Substitutions in an antibody Fv against a Tudor domain protein

The target is the hypervirulence associated protein TUDOR domain-containing protein: MAFSTGDRVQWNTPQGPTQGTVRSTHTDEFEFKGQTFKATDDDPVHEVESEKTGSQAAHHASALEAAPED

The starting Fv, with VH and VL each numbered sequentially, is: VH: QVQLKESGPGLVAPSQSLSITCTVSGFSLTKRVVHWVRQPPGKGLEWLGVILVDGITNYNSALMSRLSINRDNSKSQVFLKLNSLQTDDTAIYYCARGSTKSGPALAYWGQGTLVTVSA VL: DIQMTQSPASLSASVGETVTITCRASENINDGLAWYQHKQGKSPQLLVYNADNLAEGVPSRFSGSGSGTQFSLKINSLQPEDFGSYYCQHLKLSLTTFGGGTKLEIK

Backbone model:
Amino acid sequence: MAFSTGDRVQWNTPQGPTQGTVRSTHTDEFEFKGQTFKATDDDPVHEVESEKTGSQAAHHASALEAAPED
Amino acid sequence: QVQLKESGPGLVAPSQSLSITCTVSGFSLTKRVVHWVRQPPGKGLEWLGVILVDGITNYNSALMSRLSINRDNSKSQVFLKLNSLQTDDTAIYYCARGSTKSGPALAYWGQGTLVTVSA
Amino acid sequence: DIQMTQSPASLSASVGETVTITCRASENINDGLAWYQHKQGKSPQLLVYNADNLAEGVPSRFSGSGSGTQFSLKINSLQPEDFGSYYCQHLKLSLTTFGGGTKLEIK
């Protein structure tokens, strides 16, 4: 399922799972950092901001999980 | 339970440096971002900076030449240092963090510590 | 840096009235805005996150609205305990700013 702006999410990186915040949601094809993402209504792409580094990334909703609670 | 508590010097002379410690409990600094915020008397809230999970810091551009944030994860402490103090650095200083429900919105705050910069 | 312009700077109102405070962002921040109440002698208290989500324990007379660059906080049926200062904040993890604040005085 898709996430909303402001949701805290988790995804996998080579350095391990990372948490961050959804900043925007795309449901149509778009460019992010020179790469084309084919977002759809059924599998949108979220731009996220990493809590580890502050860097932004784009991930399909299917690659994201809700962040764990404390 | 999530708690944050600031500890500072109270009174500091101008041109000296300010050091404040935020001691946290109920969470790990390796898993949560911590912000610093201050309020000068009669003025509004001013964001100072943040330390991210990997230890990367970002600062308010107006203060970044004088400000540093560090931490000691094993002691659950975050440190604020502000150099070259002026009297307008007098403020209540807070540390704060978000929650899973609120995301980056600051749901948890310390009680604050007053720092007065006076000759 | 994103600037947050908050208005009015001060406001007087009577118990039972409805008041609205506004906040304008210098660029699109989507729904990434929070509102805080700050009473003298207390720590700031989160009221609203992500523009319109009421924080836990906050009375339902508070509500947030808006998206993009224009946001509002509304307080229905103002109570004596509602006096104090109110601040908006844009919600980027790595760089954030507060609005200038609104001082709410109860007549």

All structures and binding outcomes here are computed predictions rather than measurements.

The first variant combines VH D54Y and VH I56Y, and is predicted to bind about as strongly as the starting design. In CDR-H2, VH Y54 keeps the backbone hydrogen bond to target K52 and adds contact with target T53, while VH Y56 rests against T53 as the isoleucine did. A bond between backbones needs no particular side chain, which may explain the tolerance. The starting design remains the incumbent, the best so far and the base for the next variant.

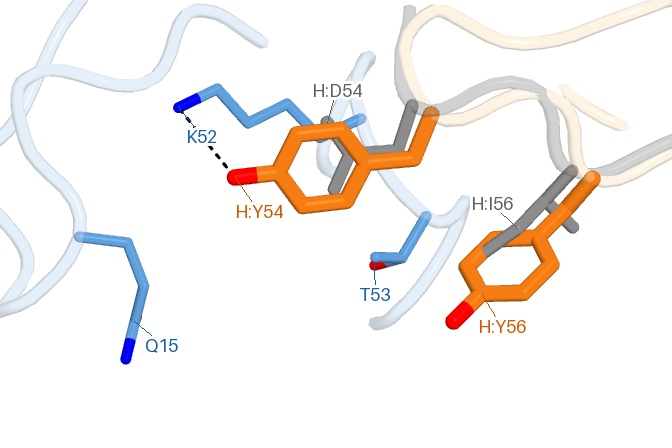
VH D54Y and VH I56Y beside target K52 and T53, with old side chains gray, new ones orange and target residues blue. Here and below, any dashes link polar atoms that lie close in one sampled model; a bond that most other predictions lack is treated as absent in the text.

With VH T100S, VH K101R and VL G32L, predicted binding is greatly improved. In CDR-H3, VH S100 keeps the threonine's hydrogen bond to target R8, adds bonds to the target's P68 backbone and D70, and lies against E69. VH R101 only grazes target D70. In CDR-L1, leucine packs against target T5 and R23, where glycine hardly reached T5. Nearby, VL N50 gains a hydrogen bond to the target G6 backbone. Plausibly the smaller serine lets its loop settle closer while leucine fills a gap, but their contributions cannot be separated. All three substitutions enter the new incumbent.

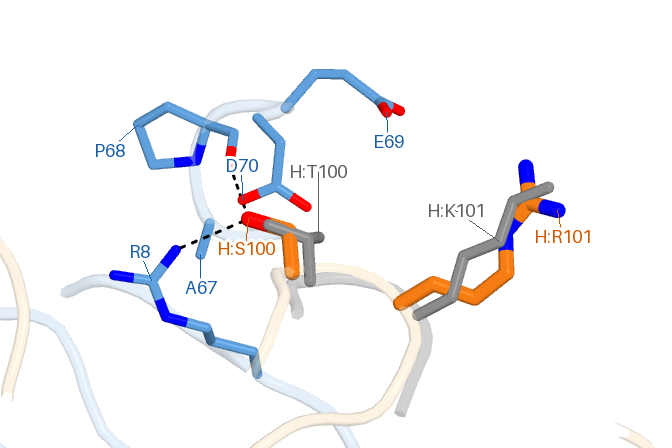
VH T100S and VH K101R with target R8, P68, E69 and D70.

Per the model, VH K31E with VL N30D probably impairs recognition severely. In CDR-H1, VH position 31 only skims target R8 and E51 with either side chain. In CDR-L1, aspartate loses the asparagine's hydrogen bond to the target R23 backbone. Both substitutions make the binder more negative, which may suit a site containing several acidic residues poorly. Neither is kept.

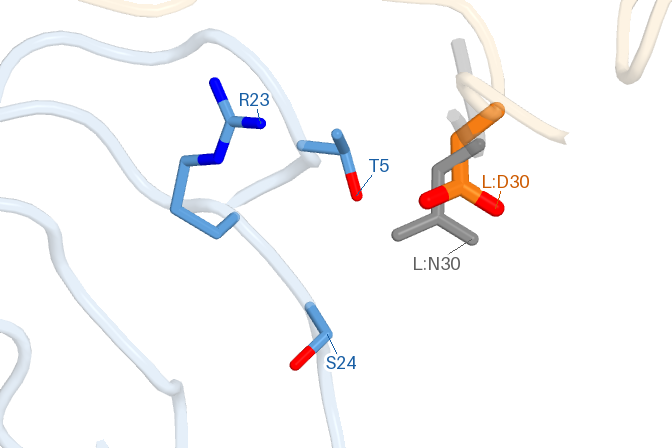
VL N30D with target T5, R23 and S24.

Next to the incumbent, the variant with VH S99A and VL N30F is predicted to bind worse. VH position 99 in CDR-H3 is marginal to the interface before and after. VL F30 trades the bond to the target R23 backbone for contact with S24, and VL N50 loses its bond to target G6. The bulky ring may unsettle the neighbouring loop, though the alanine could also contribute.

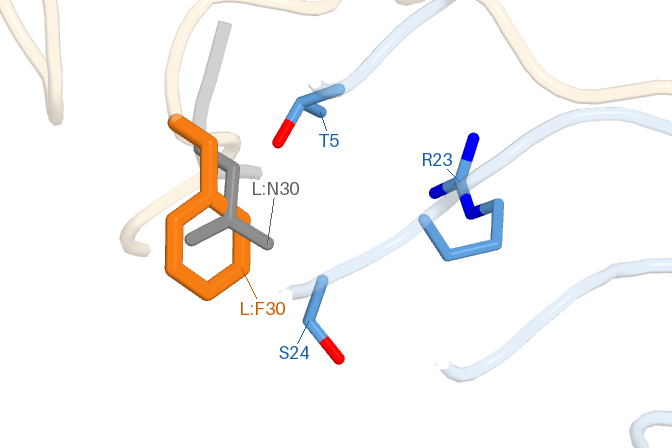
VL N30F with target T5, R23 and S24.

The next variant carries VH P104H, VL D31L and VL L32Y, and is expected to bind far more weakly than the incumbent. The model cannot place it reliably, so its contacts are unknown. Previously, VH P104 lay against target T21, VL L32 covered target T5 and R23, and VL D31 was peripheral. Larger rings may simply not fit at the two packed positions.

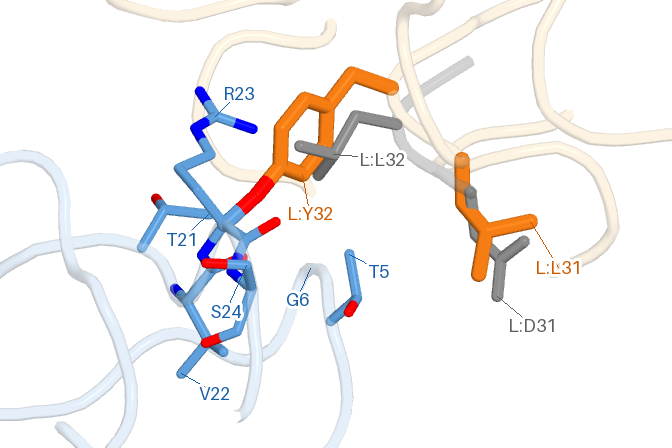
VL L32Y and VL D31L near target T5, G6, T21 and R23.

Modelled binding under VL N50L and VL K92Q is strongly impaired. In CDR-L2, leucine still touches target G6, but its hydrocarbon side chain cannot make the asparagine's hydrogen bond. In CDR-L3, glutamine lies against target R23 as lysine did, without the positive charge. VH L52 also loses contact with target K52. The missing hydrogen bond is a reasonable suspect, although it is not tested alone.

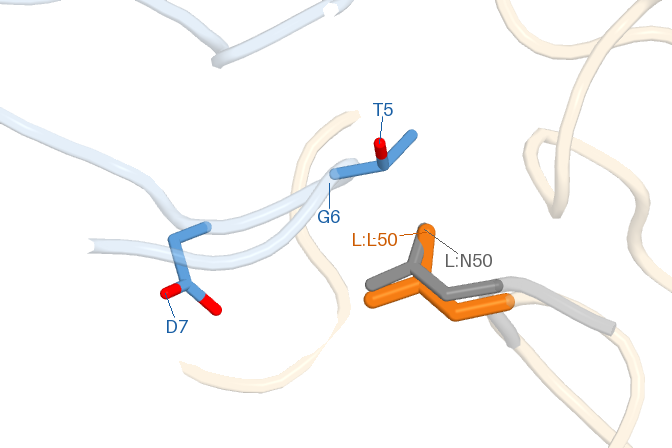
VL N50L with target T5, G6 and D7.

The model suggests that VH S99N with VL S94R probably weakens recognition. VH N99 stays at the fringe of target R8 and D70. In CDR-L3, VL S94 held target E49 through both backbone and hydroxyl, whereas arginine keeps only the backbone bond and lies against target G54. No salt bridge to E49 appears, a reminder that neighbouring opposite charges need suitable geometry to pair.

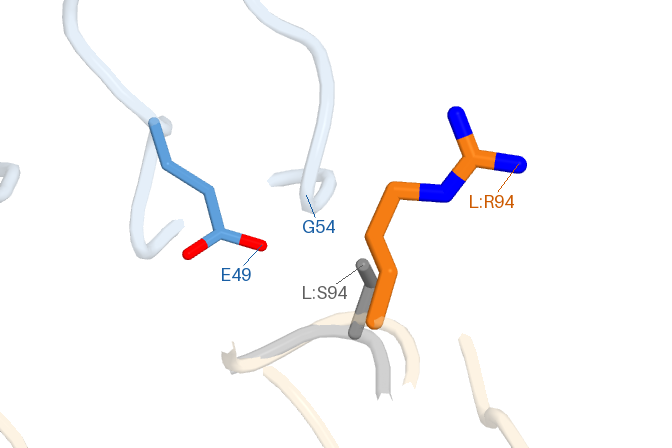
VL S94R with target E49 and G54.

Compared with the incumbent, a variant bearing VH R32Q, VH R97Y and VL L91Y is predicted to bind far worse. No dependable arrangement of the complex emerges. The arginines, in CDR-H1 and CDR-H3 respectively, formed salt bridges with target D70 that neutral replacements cannot reproduce. That loss is a likely cause, though tyrosine might also disturb the bond from the VL L91 backbone to target R23.

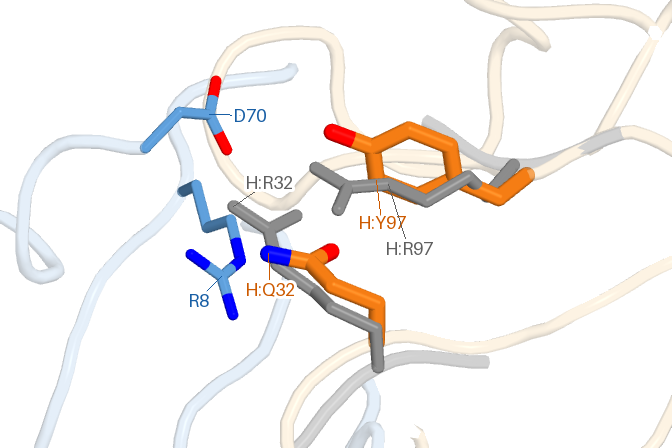
VH R32Q and VH R97Y laid onto the incumbent's pose, with target R8 and D70.

Combining VH K31R, VH L52Y and VL N50G gives a binder computed to be much weaker than the incumbent. Its placement is uncertain, leaving only the old contacts as a guide. Glycine removes the amide that bonded to target G6, and tyrosine may crowd the spot where VH L52 met target K52 and T53. VH K31 had little contact to lose.

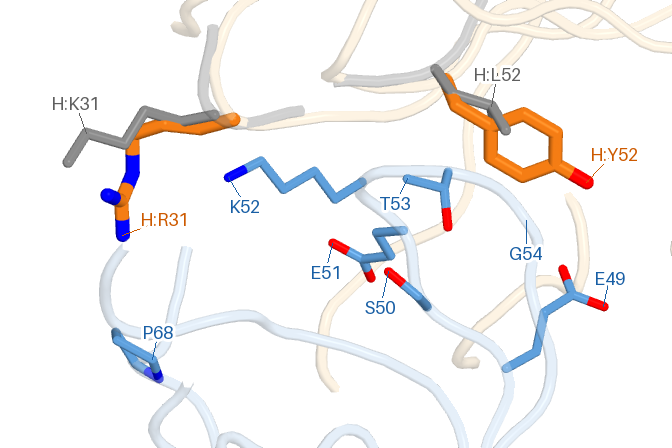
VH L52Y and VH K31R near target E51, K52, T53 and P68.

Under VL H90Y and VL L93I, predicted binding is improved. Both sit in CDR-L3. Tyrosine hydrogen bonds to target R23, which the shorter histidine scarcely reached. Isoleucine retains the leucine's backbone bond to target E49 and its packing against E49 and E51, and adds G20 and T21, perhaps because it branches closer to the backbone. VL K92 also gains a salt bridge with target E49, despite lying near the positive R23. The pair is carried forward together in the new incumbent.

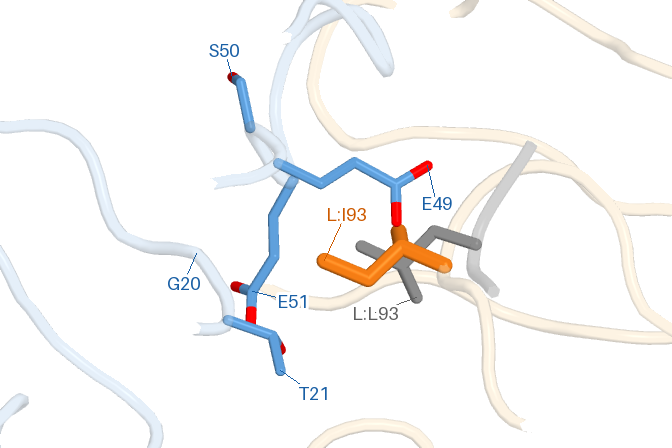
VL L93I with target G20, T21, E49 and E51.

According to the model, VL N50R with VL S94P probably damages recognition badly. The complex has no trustworthy predicted geometry. Proline lacks both the hydroxyl and the backbone NH that serine can offer target E49, and arginine may be too long to replace the asparagine against target G6. Either change could account for the loss.

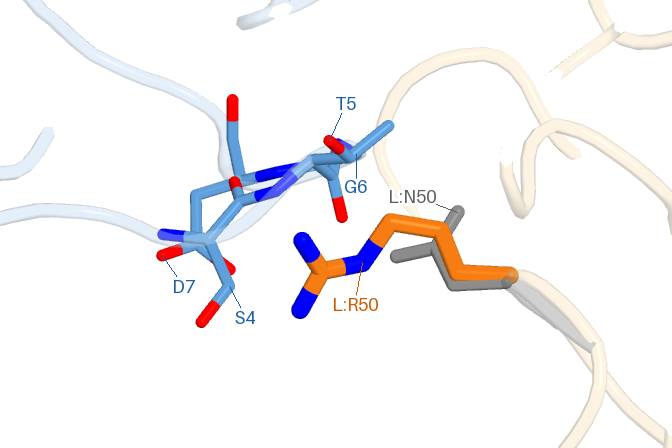
VL N50R laid onto the incumbent's pose, with target T5, G6 and D7.

Against the incumbent, the variant with VH V53Y and VH R97I is expected to bind far worse. In CDR-H2, tyrosine still contacts target E51 and K52 and gains a hydrogen bond to Q19, but the backbone pairing with E51 disappears. VH I97 gives up the salt bridge to target D70 and finds no lasting partner. The new bond apparently cannot make up for these losses.

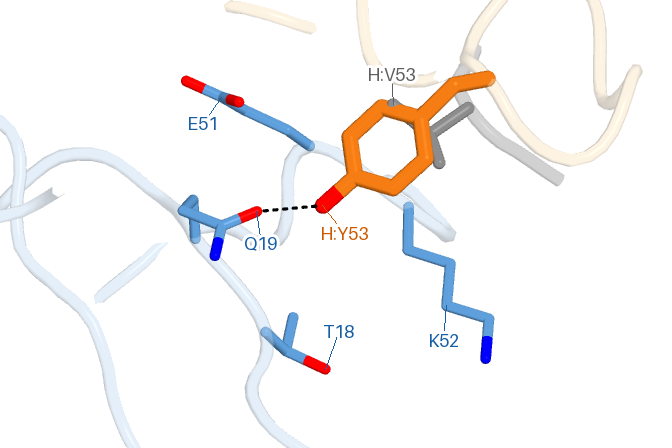
VH V53Y with target Q19, E51 and K52.

Another variant joins VH G103D and VH P104E to the reversion VL Y90H, and is predicted to bind much more weakly. The model settles on no convincing complex. In the incumbent, VH G103 brushes target G6 and R8, VH P104 rests on target T21, and VL Y90 bonds to target R23. Replacing glycine and proline with acids may reshape CDR-H3 as well as alter its charge, while the reversion removes the tyrosine hydroxyl.

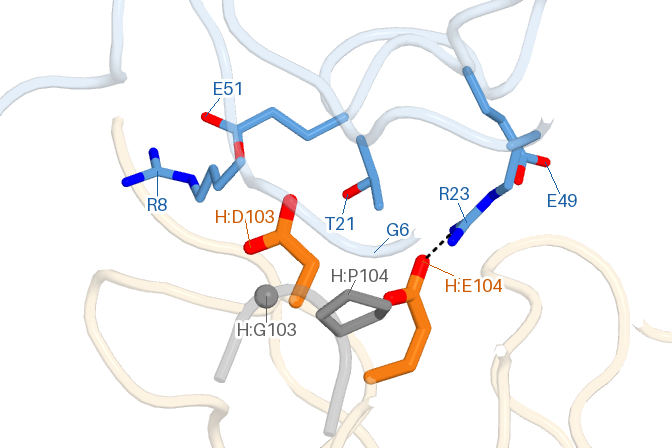
VH G103D and VH P104E near target G6, R8, T21 and R23.

With VL N30L and VL I93V, computed binding is roughly preserved. VL L30 exchanges the bond to the target R23 backbone for packing against T5 and S24. The smaller valine keeps its contacts with target E49 and E51 but loses G20 and T21. The VL N30 hydrogen bond therefore seems dispensable, so the earlier losses with aspartate and phenylalanine may reflect charge, bulk or the accompanying substitutions. The incumbent is unchanged.

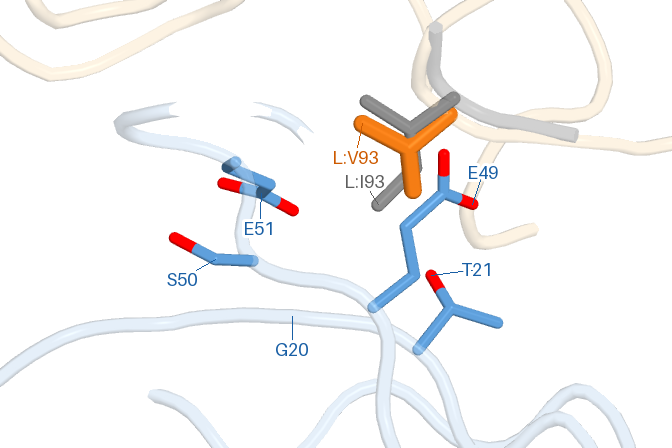
VL I93V with target G20, T21, E49 and E51.

Per the model, the combination of VH R32F, VH D54Y and VL I93L probably impairs recognition greatly. Phenylalanine lies against target R8 and D70 but cannot form the arginine's salt bridge. VH Y54 again keeps its backbone bond to target K52. VL L93 loses target G20 and T21, and the bridge from VL K92 to target E49 breaks. Since VH Y54 and VL L93 were both tolerated earlier, suspicion falls mainly on losing VH R32.

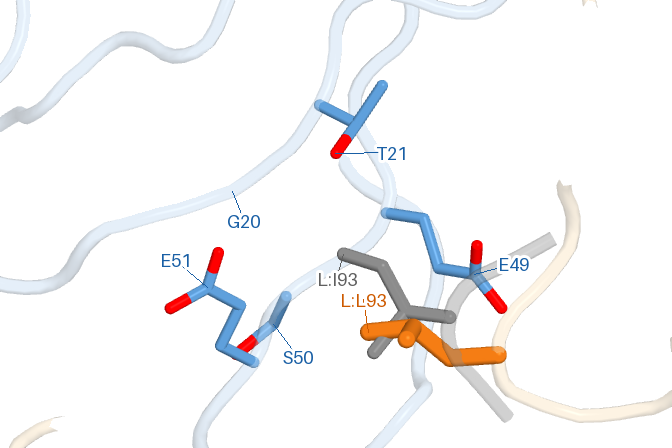
VL I93L with target G20, T21, E49 and E51.

Next to the incumbent, the variant with VH I56S, VL Y90H and VL K92E is modelled as binding worse. Serine largely gives up the isoleucine's contact with target T53, and histidine loses the bond to target R23. VL E92 forms a salt bridge with R23, but now places a negative charge beside target E49, the lysine's former partner. Reversing the charge seems to exchange one repulsion for another.

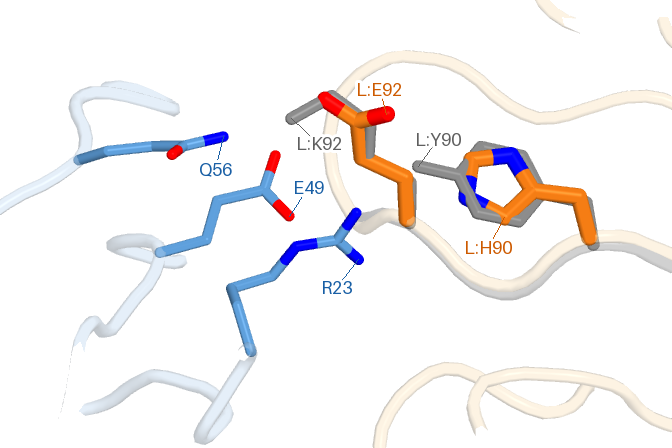
VL K92E and VL Y90H with target R23, E49 and Q56.

A variant with VH R32I, VH L52E and VH S100L is predicted to bind far more weakly than the incumbent. Its position on the target is unresolved. Isoleucine removes a charged partner of target D70, and leucine removes the hydroxyl that served target R8 and P68. Glutamate puts a charge where VH L52 packed against target K52 and T53. Any of these could contribute.

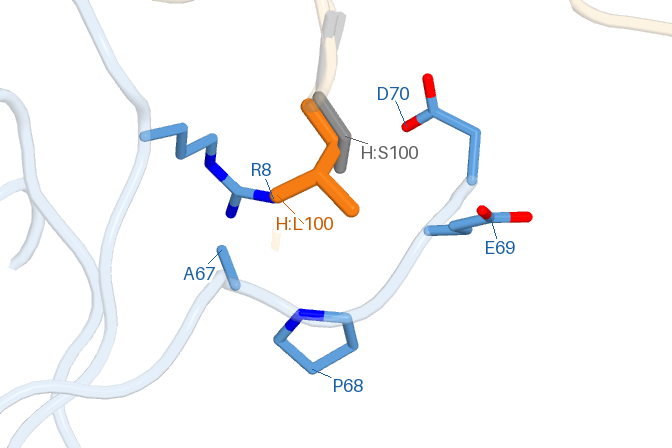
VH S100L laid onto the incumbent's pose, with target R8, P68, E69 and D70.

The best design overall carries VH T100S, VH K101R, VL G32L, VL H90Y and VL L93I. It is predicted to bind far better than the starting Fv, with a confidently modelled interface. Its sequence is: VH: QVQLKESGPGLVAPSQSLSITCTVSGFSLTKRVVHWVRQPPGKGLEWLGVILVDGITNYNSALMSRLSINRDNSKSQVFLKLNSLQTDDTAIYYCARGSSRSGPALAYWGQGTLVTVSA VL: DIQMTQSPASLSASVGETVTITCRASENINDLLAWYQHKQGKSPQLLVYNADNLAEGVPSRFSGSGSGTQFSLKINSLQPEDFGSYYCQYLKISLTTFGGGTKLEIK

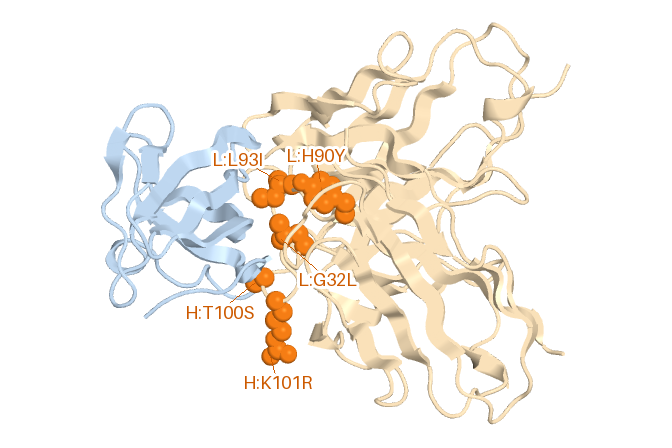
The final complex, with the target pale blue, the binder pale orange and side chains that differ from the start as orange spheres.

Because every variant changes several residues, the preferences at individual positions are inferences. On VH, the predictions favor arginines at 32 and 97 to pair with target D70, and a small hydrogen-bonding serine at 100 beside target R8 and P68. They also favor aliphatic side chains at VH 52 and 53, with the CDR-H2 backbone paired to target E51 and K52. VH 54 and 56 tolerate tyrosine.

On VL, the predictions favor leucine at 32 against target T5 and R23, asparagine at 50 for the target G6 backbone, and tyrosine at 90 for target R23. Around target E49, they favor lysine at VL 92, isoleucine or perhaps valine at VL 93, and serine at VL 94. The changes to avoid are those that neutralize the partners of target D70, replace the short polar side chains at VH 100, VL 50 or VL 94, add acidic residues around the interface, or put large rings at VH 52, VH 53, VH 104 or VL 32.